# Designing a minibinder against Cmr5

The target is Cmr5, a bacterial protein associated with the CRISPR type III-B/RAMP module.

Target sequence, possibly one domain of the protein: MFCPLQPREPVVNAKSPPKQTWEQQRAKHAWDTVSKLTGDKERKEFGTQAKKLPVRILTSGLGPSLAFLRAKKYAPELSKALNDWIKECAWAKRATETSGADADLMQKIIHGDAEFLRLATDECMAYLQWLVRFAEAADLVDTE

The site is mostly helical, drawing on target residues from Arg56 to Tyr74 and from Thr98 to Gly112.

Starting 63-residue minibinder: GDDDDDDDDDEARMRRENWKKSKIIELMQQFQEQAGRLDEDDEEEFSRLARIYSEKIRAVKNA

Predicted structure:
Amino acid sequence: MFCPLQPREPVVNAKSPPKQTWEQQRAKHAWDTVSKLTGDKERKEFGTQAKKLPVRILTSGLGPSLAFLRAKKYAPELSKALNDWIKECAWAKRATETSGADADLMQKIIHGDAEFLRLATDECMAYLQWLVRFAEAADLVDTE
Amino acid sequence: GDDDDDDDDDEARMRRENWKKSKIIELMQQFQEQAGRLDEDDEEEFSRLARIYSEKIRAVKNA
């Protein structure tokens, strides 16, 4: 019943690119994502895959790692969360307008340049740290 | 209608880039199909497939 994880005041400016604003917005988005998980199977799959994904990204790259999640159909809310969060980033919105497509994250990685891949990888890694922390706090990840 | 004959080189370049984008989509779809057949614990084969397809996609982007 006692859940002191909520911040006292929400961060107000989501469109600005300052690092401090991004980190606070990133953490809030990650918490909202974990808090929306309702099914026991869905929650367990989300936690397991969120813990595995950073290692796969580091060893095999962001694109193949997301393609693997899609191929296995594991934790669809994880893939959706990454896609939705990247769409909130100002640099990703400019790339979407330039591309002229409402492409998801994998499409943007496939068609984007090396700078987009670097930014998306760094951002996904930072966002995943929050997802894993919150999934562990919500007992979604089997630690043992 | 009216035509711009000076656009032939640009049109050919755009067609080649569109072909590259289509080929990259096809390669990623092939990766997804093969990766979908793997056991989830087969990390060695996943890494091998990911490397192979990442190299193929990079080659298409640089061609």
């Amino acid at each position: 019943m006692f859940c002191p994880l909520q911040p006292r005041e929400p961060v107000v400016n989501a469109k600005s690119p300052p690092k401090q604003t991004w980190e606070q917005q990133r953490a809030k988005h990650a918490w909202d994502t974990v808090s929306k998980l309702t099914g026991d199977k869905e929650r367990k799959e989300f936690g397991t895959q969120a813990k595995k994904l950073p290692v796969r990204i580091l060893t095999s790259g962001l694109g193949p790692s997301l393609a693997f999640l899609r191929a296995k159909k594991y934790a669809p809310e994880l893939s959706k969360a990454l896609n939705d969060w990247i769409k909130e980033c100002a640099w990703a919105k400019r790339a979407t307008e330039t591309s002229g497509a409402d492409a998801d994250l994998m499409q943007k990685i496939i068609h984007g340049d090396a700078e987009f891949l670097r930014l998306a990888t760094d951002e996904c890694m930072a966002y995943l740290q929050w997802l894993v922390r919150f999934a562990e706090a919500a007992d979604l990840v089997d630690t043992e | 209608g009216d035509d711009d004959d000076d656009d032939d080189d640009d049109e050919a370049r755009m067609r080649r880039e569109n072909w590259k984008k289509s080929k990259i989509i096809e390669l990623m779809q092939q990766f997804q199909e093969q990766a979908g057949r793997l056991d989830e614990d087969d990390e060695e084969e996943f890494s091998r497939l990911a490397r192979i397809y990442s190299e193929k996609i990079r080659a298409v982007k640089n061609a």

All structures and outcomes are computed rather than measured, with effects on binding predicted from modelled interfaces. Each variant is made from the baseline, the best design so far, and compared with it.

## I24A + M28A + A35I

Q: What follows from shrinking two side chains in binder helix 1 and enlarging a third?

A: Predicted binding is improved, and this becomes the baseline. The starting design has no reliable placement on the target. Now binder Ile35 rests against target Ala67, Phe68 and Ala71, and its backbone hydrogen-bonds to target Lys72. Binder Ala28 meets target Ile110, which binder Ala24 only grazes. The nonpolar contact at position 35 plausibly helps, but no edit is isolated.

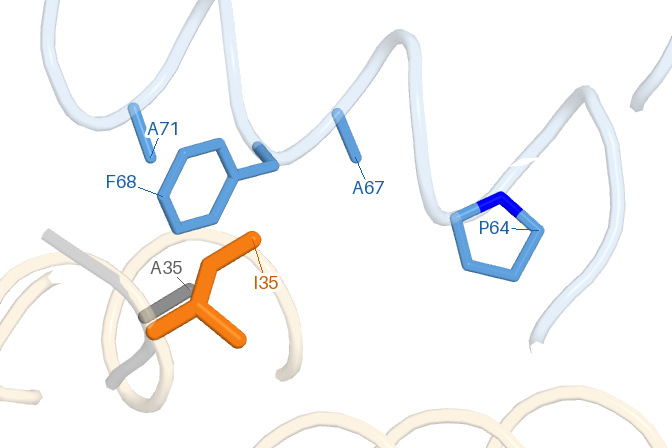
A35I near target Pro64, Ala67, Phe68 and Ala71, with the old side chain gray, the new one orange and target residues blue. Dashes in these pictures mark polar contacts in a single prediction; only those that persist from model to model count as bonds in the text.

## E40D + E43T + F46M

Q: How do these edits to the binder's loop and helix 2 fare?

A: Predicted binding is reduced, so the baseline stays. Binder Phe46 touches target Arg56, Ser60, Pro64 and Phe68, whereas methionine reaches only Phe68. Binder Thr43 gives up glutamate's salt bridge to target Arg56. These losses may outweigh the new salt bridge from binder Asp40 to target Lys72.

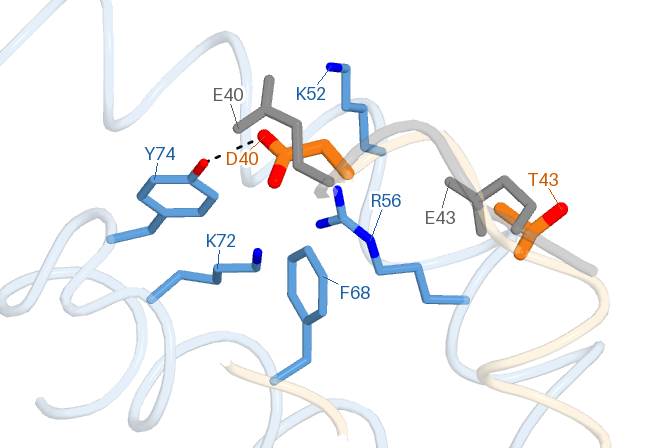
E40D and E43T near target Arg56, Phe68, Lys72 and Tyr74.

## I35V + S54N

Q: What happens with valine in helix 1 and asparagine in helix 2?

A: There is a predicted gain, and both edits are kept. Binder Ser54 only brushes target Ser60 and Pro64, while asparagine's longer amide side chain hydrogen-bonds to the Ser60 backbone. Binder Val35 lets go of target Ala67 but retains Phe68 and Ala71. The new bond may explain the gain, though neither edit is tested alone.

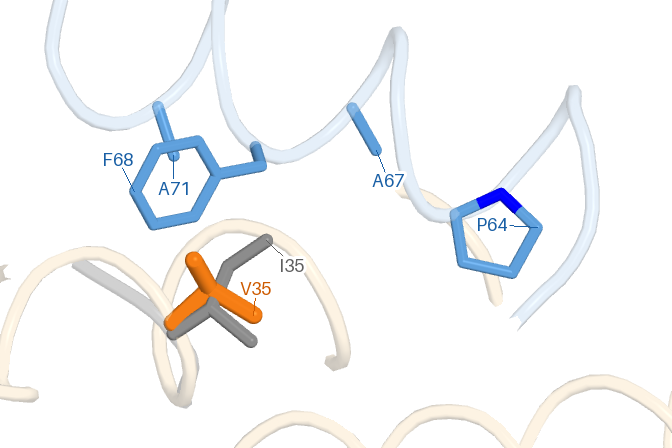
I35V beside target Ala67, Phe68 and Ala71.

## F31M + E40H + F46W

Q: What comes of editing both binder helices and the loop this way?

A: The predicted loss is large, and the variant is dropped. It cannot be placed reliably, so its contacts are unknown. In the baseline, binder Phe31 and Phe46 both lie against target Pro64, and binder Glu40 hydrogen-bonds to target Tyr74. Disturbing any of these could contribute.

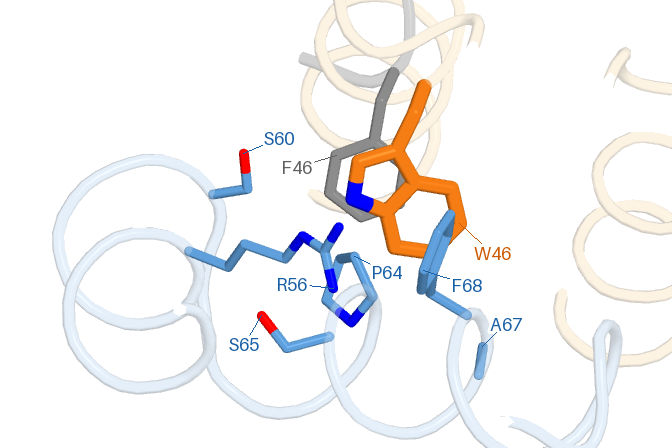
F46W among target Arg56, Ser60, Pro64 and Phe68.

## A24Y + K61W

Q: What is the effect of aromatic rings at binder positions 24 and 61?

A: The predicted effect is strongly negative, with no dependable docking, and the baseline stands. Binder Lys61 hydrogen-bonds to the backbone of target Ile109, Ile110 and Gly112, an arrangement that suits a flexible amine and that tryptophan probably cannot copy. Tyrosine might also crowd target Ile110.

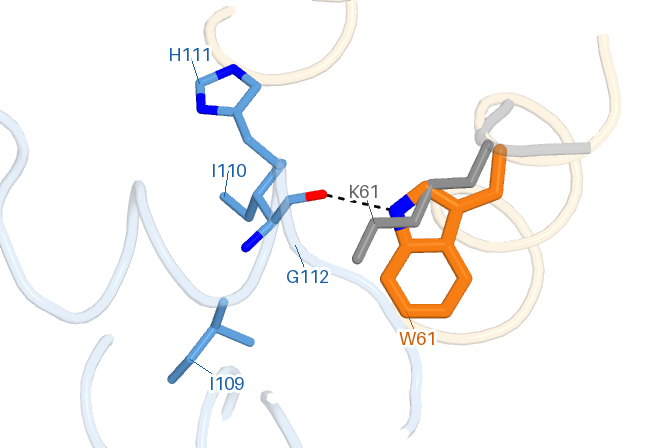
K61W near target Ile109, Ile110, His111 and Gly112.

## A24G + A50M

Q: How does the design respond when one alanine shrinks and another grows?

A: Predicted binding is greatly reduced, and neither edit is kept. No trustworthy complex emerges. Binder Ala50 sits against target Pro64, where methionine may lack room, while glycine could loosen binder helix 1.

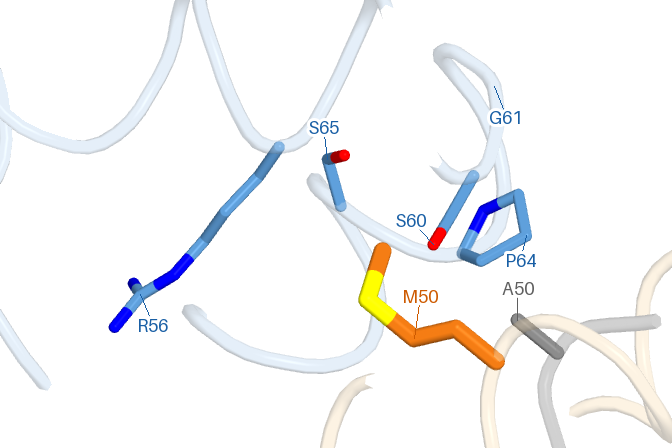
A50M near target Ser60, Pro64 and Ser65.

## G36Y + L38F + F46Y

Q: What do these aromatic edits in and around the binder's loop do?

A: They bring a large predicted loss and are discarded, with the binder's placement left uncertain. In the baseline, the backbones of binder Gly36 and Leu38 hydrogen-bond to target Lys72. Bulky rings might distort that turn, and the hydroxyl of binder Tyr46 may fit poorly near target Pro64 and Phe68.

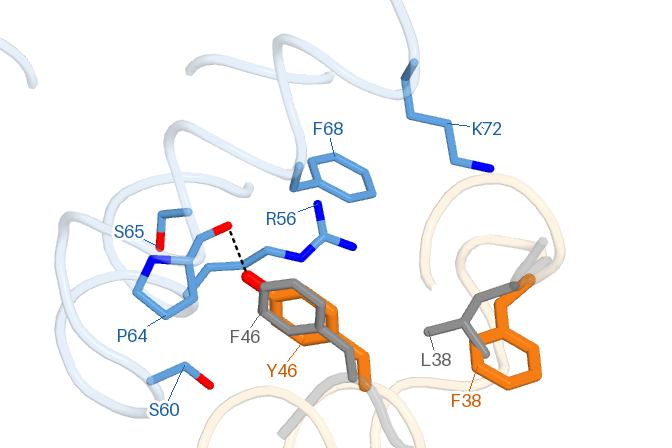
F46Y and L38F with target Arg56, Pro64, Phe68 and Lys72.

## A28M

Q: What happens when binder position 28 returns to methionine?

A: Predicted binding is improved, giving a new baseline. Alanine touches only target Ile110, while methionine also reaches target Ala67 and Met106. This lone edit earns the credit, probably because a long, flexible, nonpolar side chain covers the hydrophobic patch more fully.

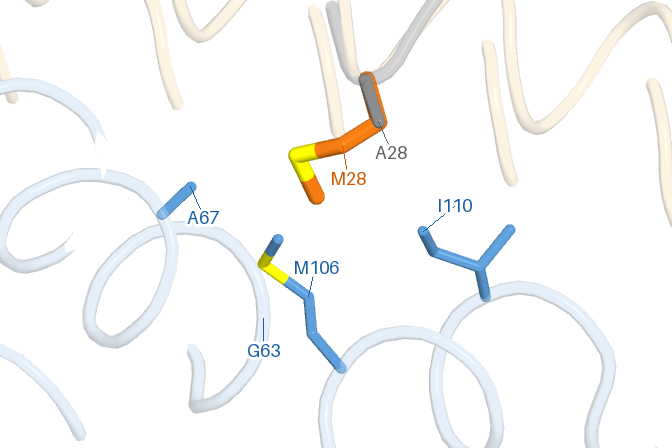
A28M near target Ala67, Met106 and Ile110.

## D8G + I25D + Q32I

Q: How does this trio in binder helix 1 fare?

A: The predicted effect is positive, and all three are carried forward. Binder Ile32 settles against target Ala67, Arg70 and Ala71, which glutamine only skims. Binder Asp25 replaces nonpolar contact with a hydrogen bond to target His111. Position 8 has no lasting target contact either way.

Elsewhere, binder Ala24 and Ile57 close against target Ile110, while binder Met28 loses target Ala67. Better-matched chemistry at positions 25 and 32 is a plausible cause, but their shares are unknown.

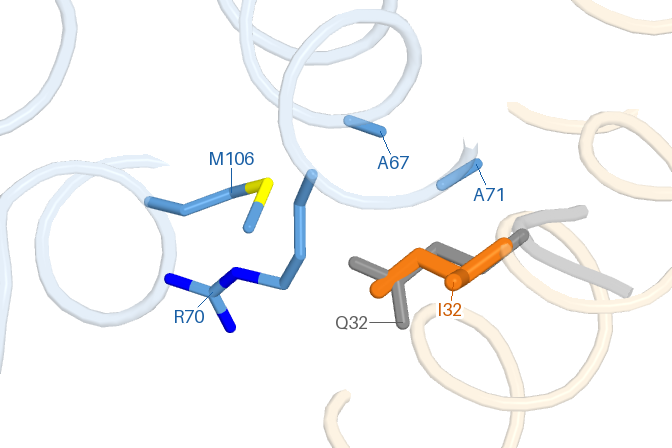
Q32I beside target Ala67, Arg70, Ala71 and Met106.

## F31W + V35Q + F46E

Q: What results from a larger ring and two polar replacements?

A: Predicted binding is sharply reduced, so the baseline is retained. The variant finds no convincing position. Binder Val35 and Phe46 normally cover target Phe68, a surface likely to suit glutamine and glutamate poorly. Binder Trp31 may also be too bulky beside target Pro64 and Ala67.

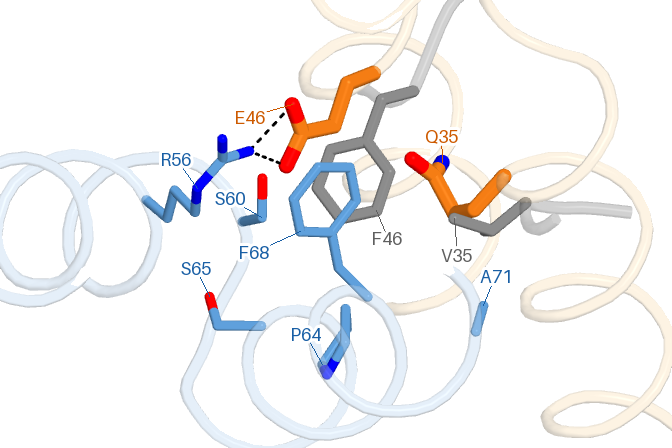
F46E and V35Q near target Arg56, Pro64, Phe68 and Ala71.

## K21R + A50N + N54Y

Q: What is the outcome of enlarging these three binder side chains?

A: A large predicted loss results, and the edits are dropped. Binder Arg21 lacks lysine's hydrogen bond to the target Thr98 backbone, and binder Ala24 and Ile57 lose their packing against target Ile110. Yet binder Asn50 and Tyr54 both bond to the target Ser60 backbone and touch target Pro64. The contacts do not readily explain so large a loss.

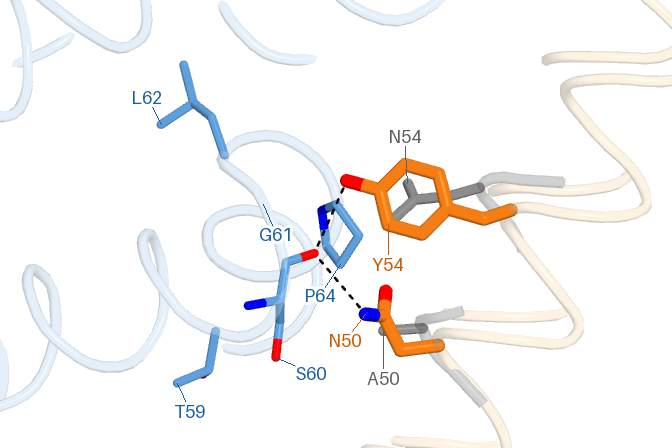
N54Y and A50N near target Ser60, Gly61 and Pro64.

## G1S + G36A + E40D

Q: How do edits at the binder's N-terminus and around its loop affect the prediction?

A: Predicted binding is essentially unchanged, and the baseline stays. Binder Asp40 adds a salt bridge to target Lys72, while binder Ala36 trades a backbone bond to that lysine for contact with target Ala71. These changes may offset each other. Binder Ser1 makes no persistent contact.

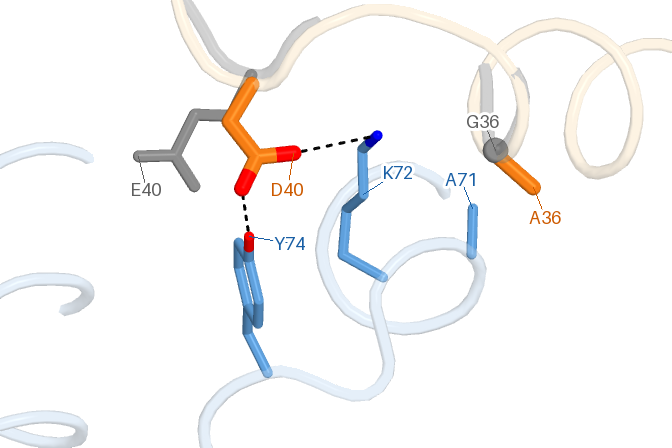
E40D and G36A beside target Ala71, Lys72 and Tyr74.

## K61R

Q: What does arginine do in place of binder Lys61?

A: The predicted effect is about neutral, so lysine remains. Arginine preserves the hydrogen bonds to the backbone of target Ile109 and Gly112 but loses contact with target Ile110. Either long, positively charged donor seems to serve.

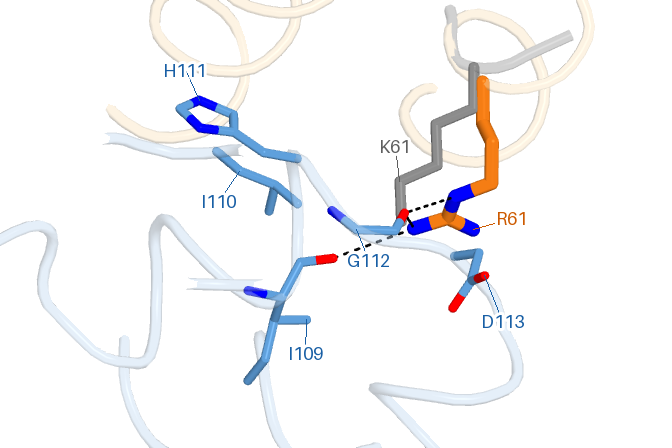
K61R near target Ile109, Ile110 and Gly112.

## A24L + F46Y + Y53W

Q: What follows from adding bulk at these positions in both binder helices?

A: Predicted binding is reduced, and the variant is set aside. Binder Leu24 newly reaches target His111, and binder Trp53 adds target Gly63 and Ile110. Binder Tyr46 bonds to the target Pro64 backbone but leaves target Arg56. Hydrogen bonds from binder Lys21 to target Thr98 and from binder Gly36 to target Lys72 disappear, suggesting that the extra bulk shifts the wider fit.

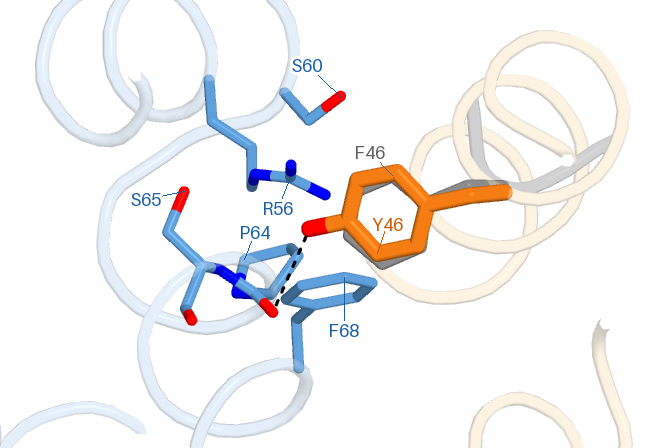
F46Y among target Arg56, Ser60, Pro64 and Phe68.

## K21R + G36A

Q: How does this pair in binder helix 1 compare with the baseline?

A: There is no clear predicted gain or loss, and neither edit is adopted. Binder Arg21 keeps target His111 but loses the bond to target Thr98. Binder Ala36 adds contact with target Ala71 and here retains its backbone bond to target Lys72. K21R alone therefore seems unlikely to explain the earlier loss with A50N + N54Y.

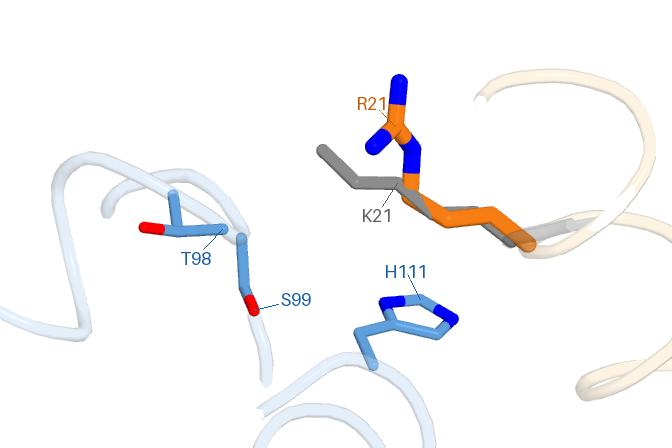
K21R near target Thr98, Ser99 and His111.

## E40D + N54M

Q: What happens with aspartate in the binder's loop and methionine in helix 2?

A: Predicted binding is roughly unchanged, leaving the baseline in place. Binder Asp40 again forms a salt bridge with target Lys72. Binder Met54 still touches target Pro64 but lacks the amide that bonds to target Ser60. Together with contact shifts elsewhere, these effects may cancel.

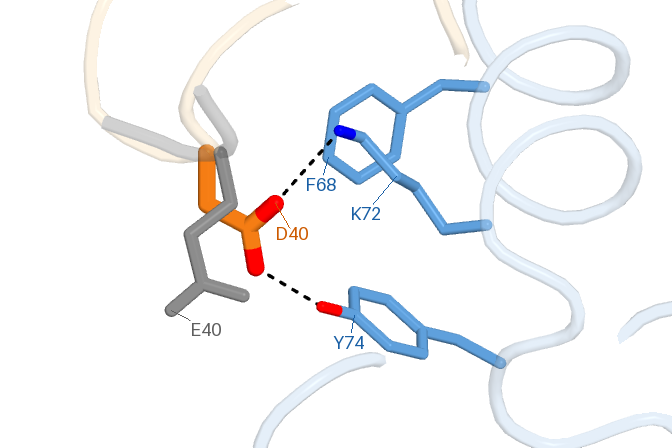
E40D beside target Phe68, Lys72 and Tyr74.

## The final design: D8G + I24A + I25D + Q32I + A35V + S54N

The best design is the baseline established by D8G + I25D + Q32I, with predicted binding greatly improved over the start.

Final sequence: GDDDDDDGDDEARMRRENWKKSKADELMQQFIEQVGRLDEDDEEEFSRLARIYNEKIRAVKNA

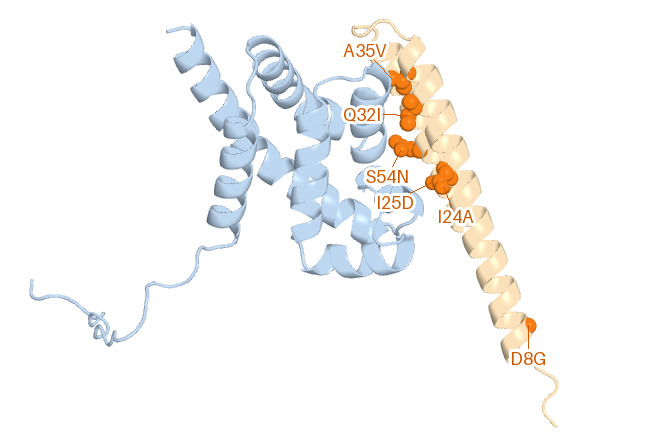
The final complex, with the target pale blue, the binder pale orange and side chains that differ from the start as orange spheres.

## What Cmr5 wants from a binder

The predictions favor a nonpolar core spread over two binder helices. Binder Phe31, Ile32, Val35, Phe46, Ala50 and Tyr53 cover the target surface around Pro64, Ala67, Phe68 and Ala71. Binder Ala24, Met28 and Ile57 meet target Ile110, and methionine over alanine at position 28 is the only predicted gain traced to a single edit.

Around that core, they favor hydrogen-bonding side chains. Binder Lys21, Asn54 and Lys61 engage the target backbone, with arginine also acceptable at 61. Binder Asp25 pairs with target His111, and an acid at binder position 40 with target Tyr74. The backbone of binder Gly36 and Leu38 holds target Lys72.

The predictions argue against replacing binder Phe31 or Phe46, making position 35 polar, enlarging Ala24 or Ala50, or putting aromatic rings at 36, 38, 54 or 61. These cautions come from combined edits, so each is tentative. Extra local contacts do not ensure a predicted gain when the rest of the interface shifts.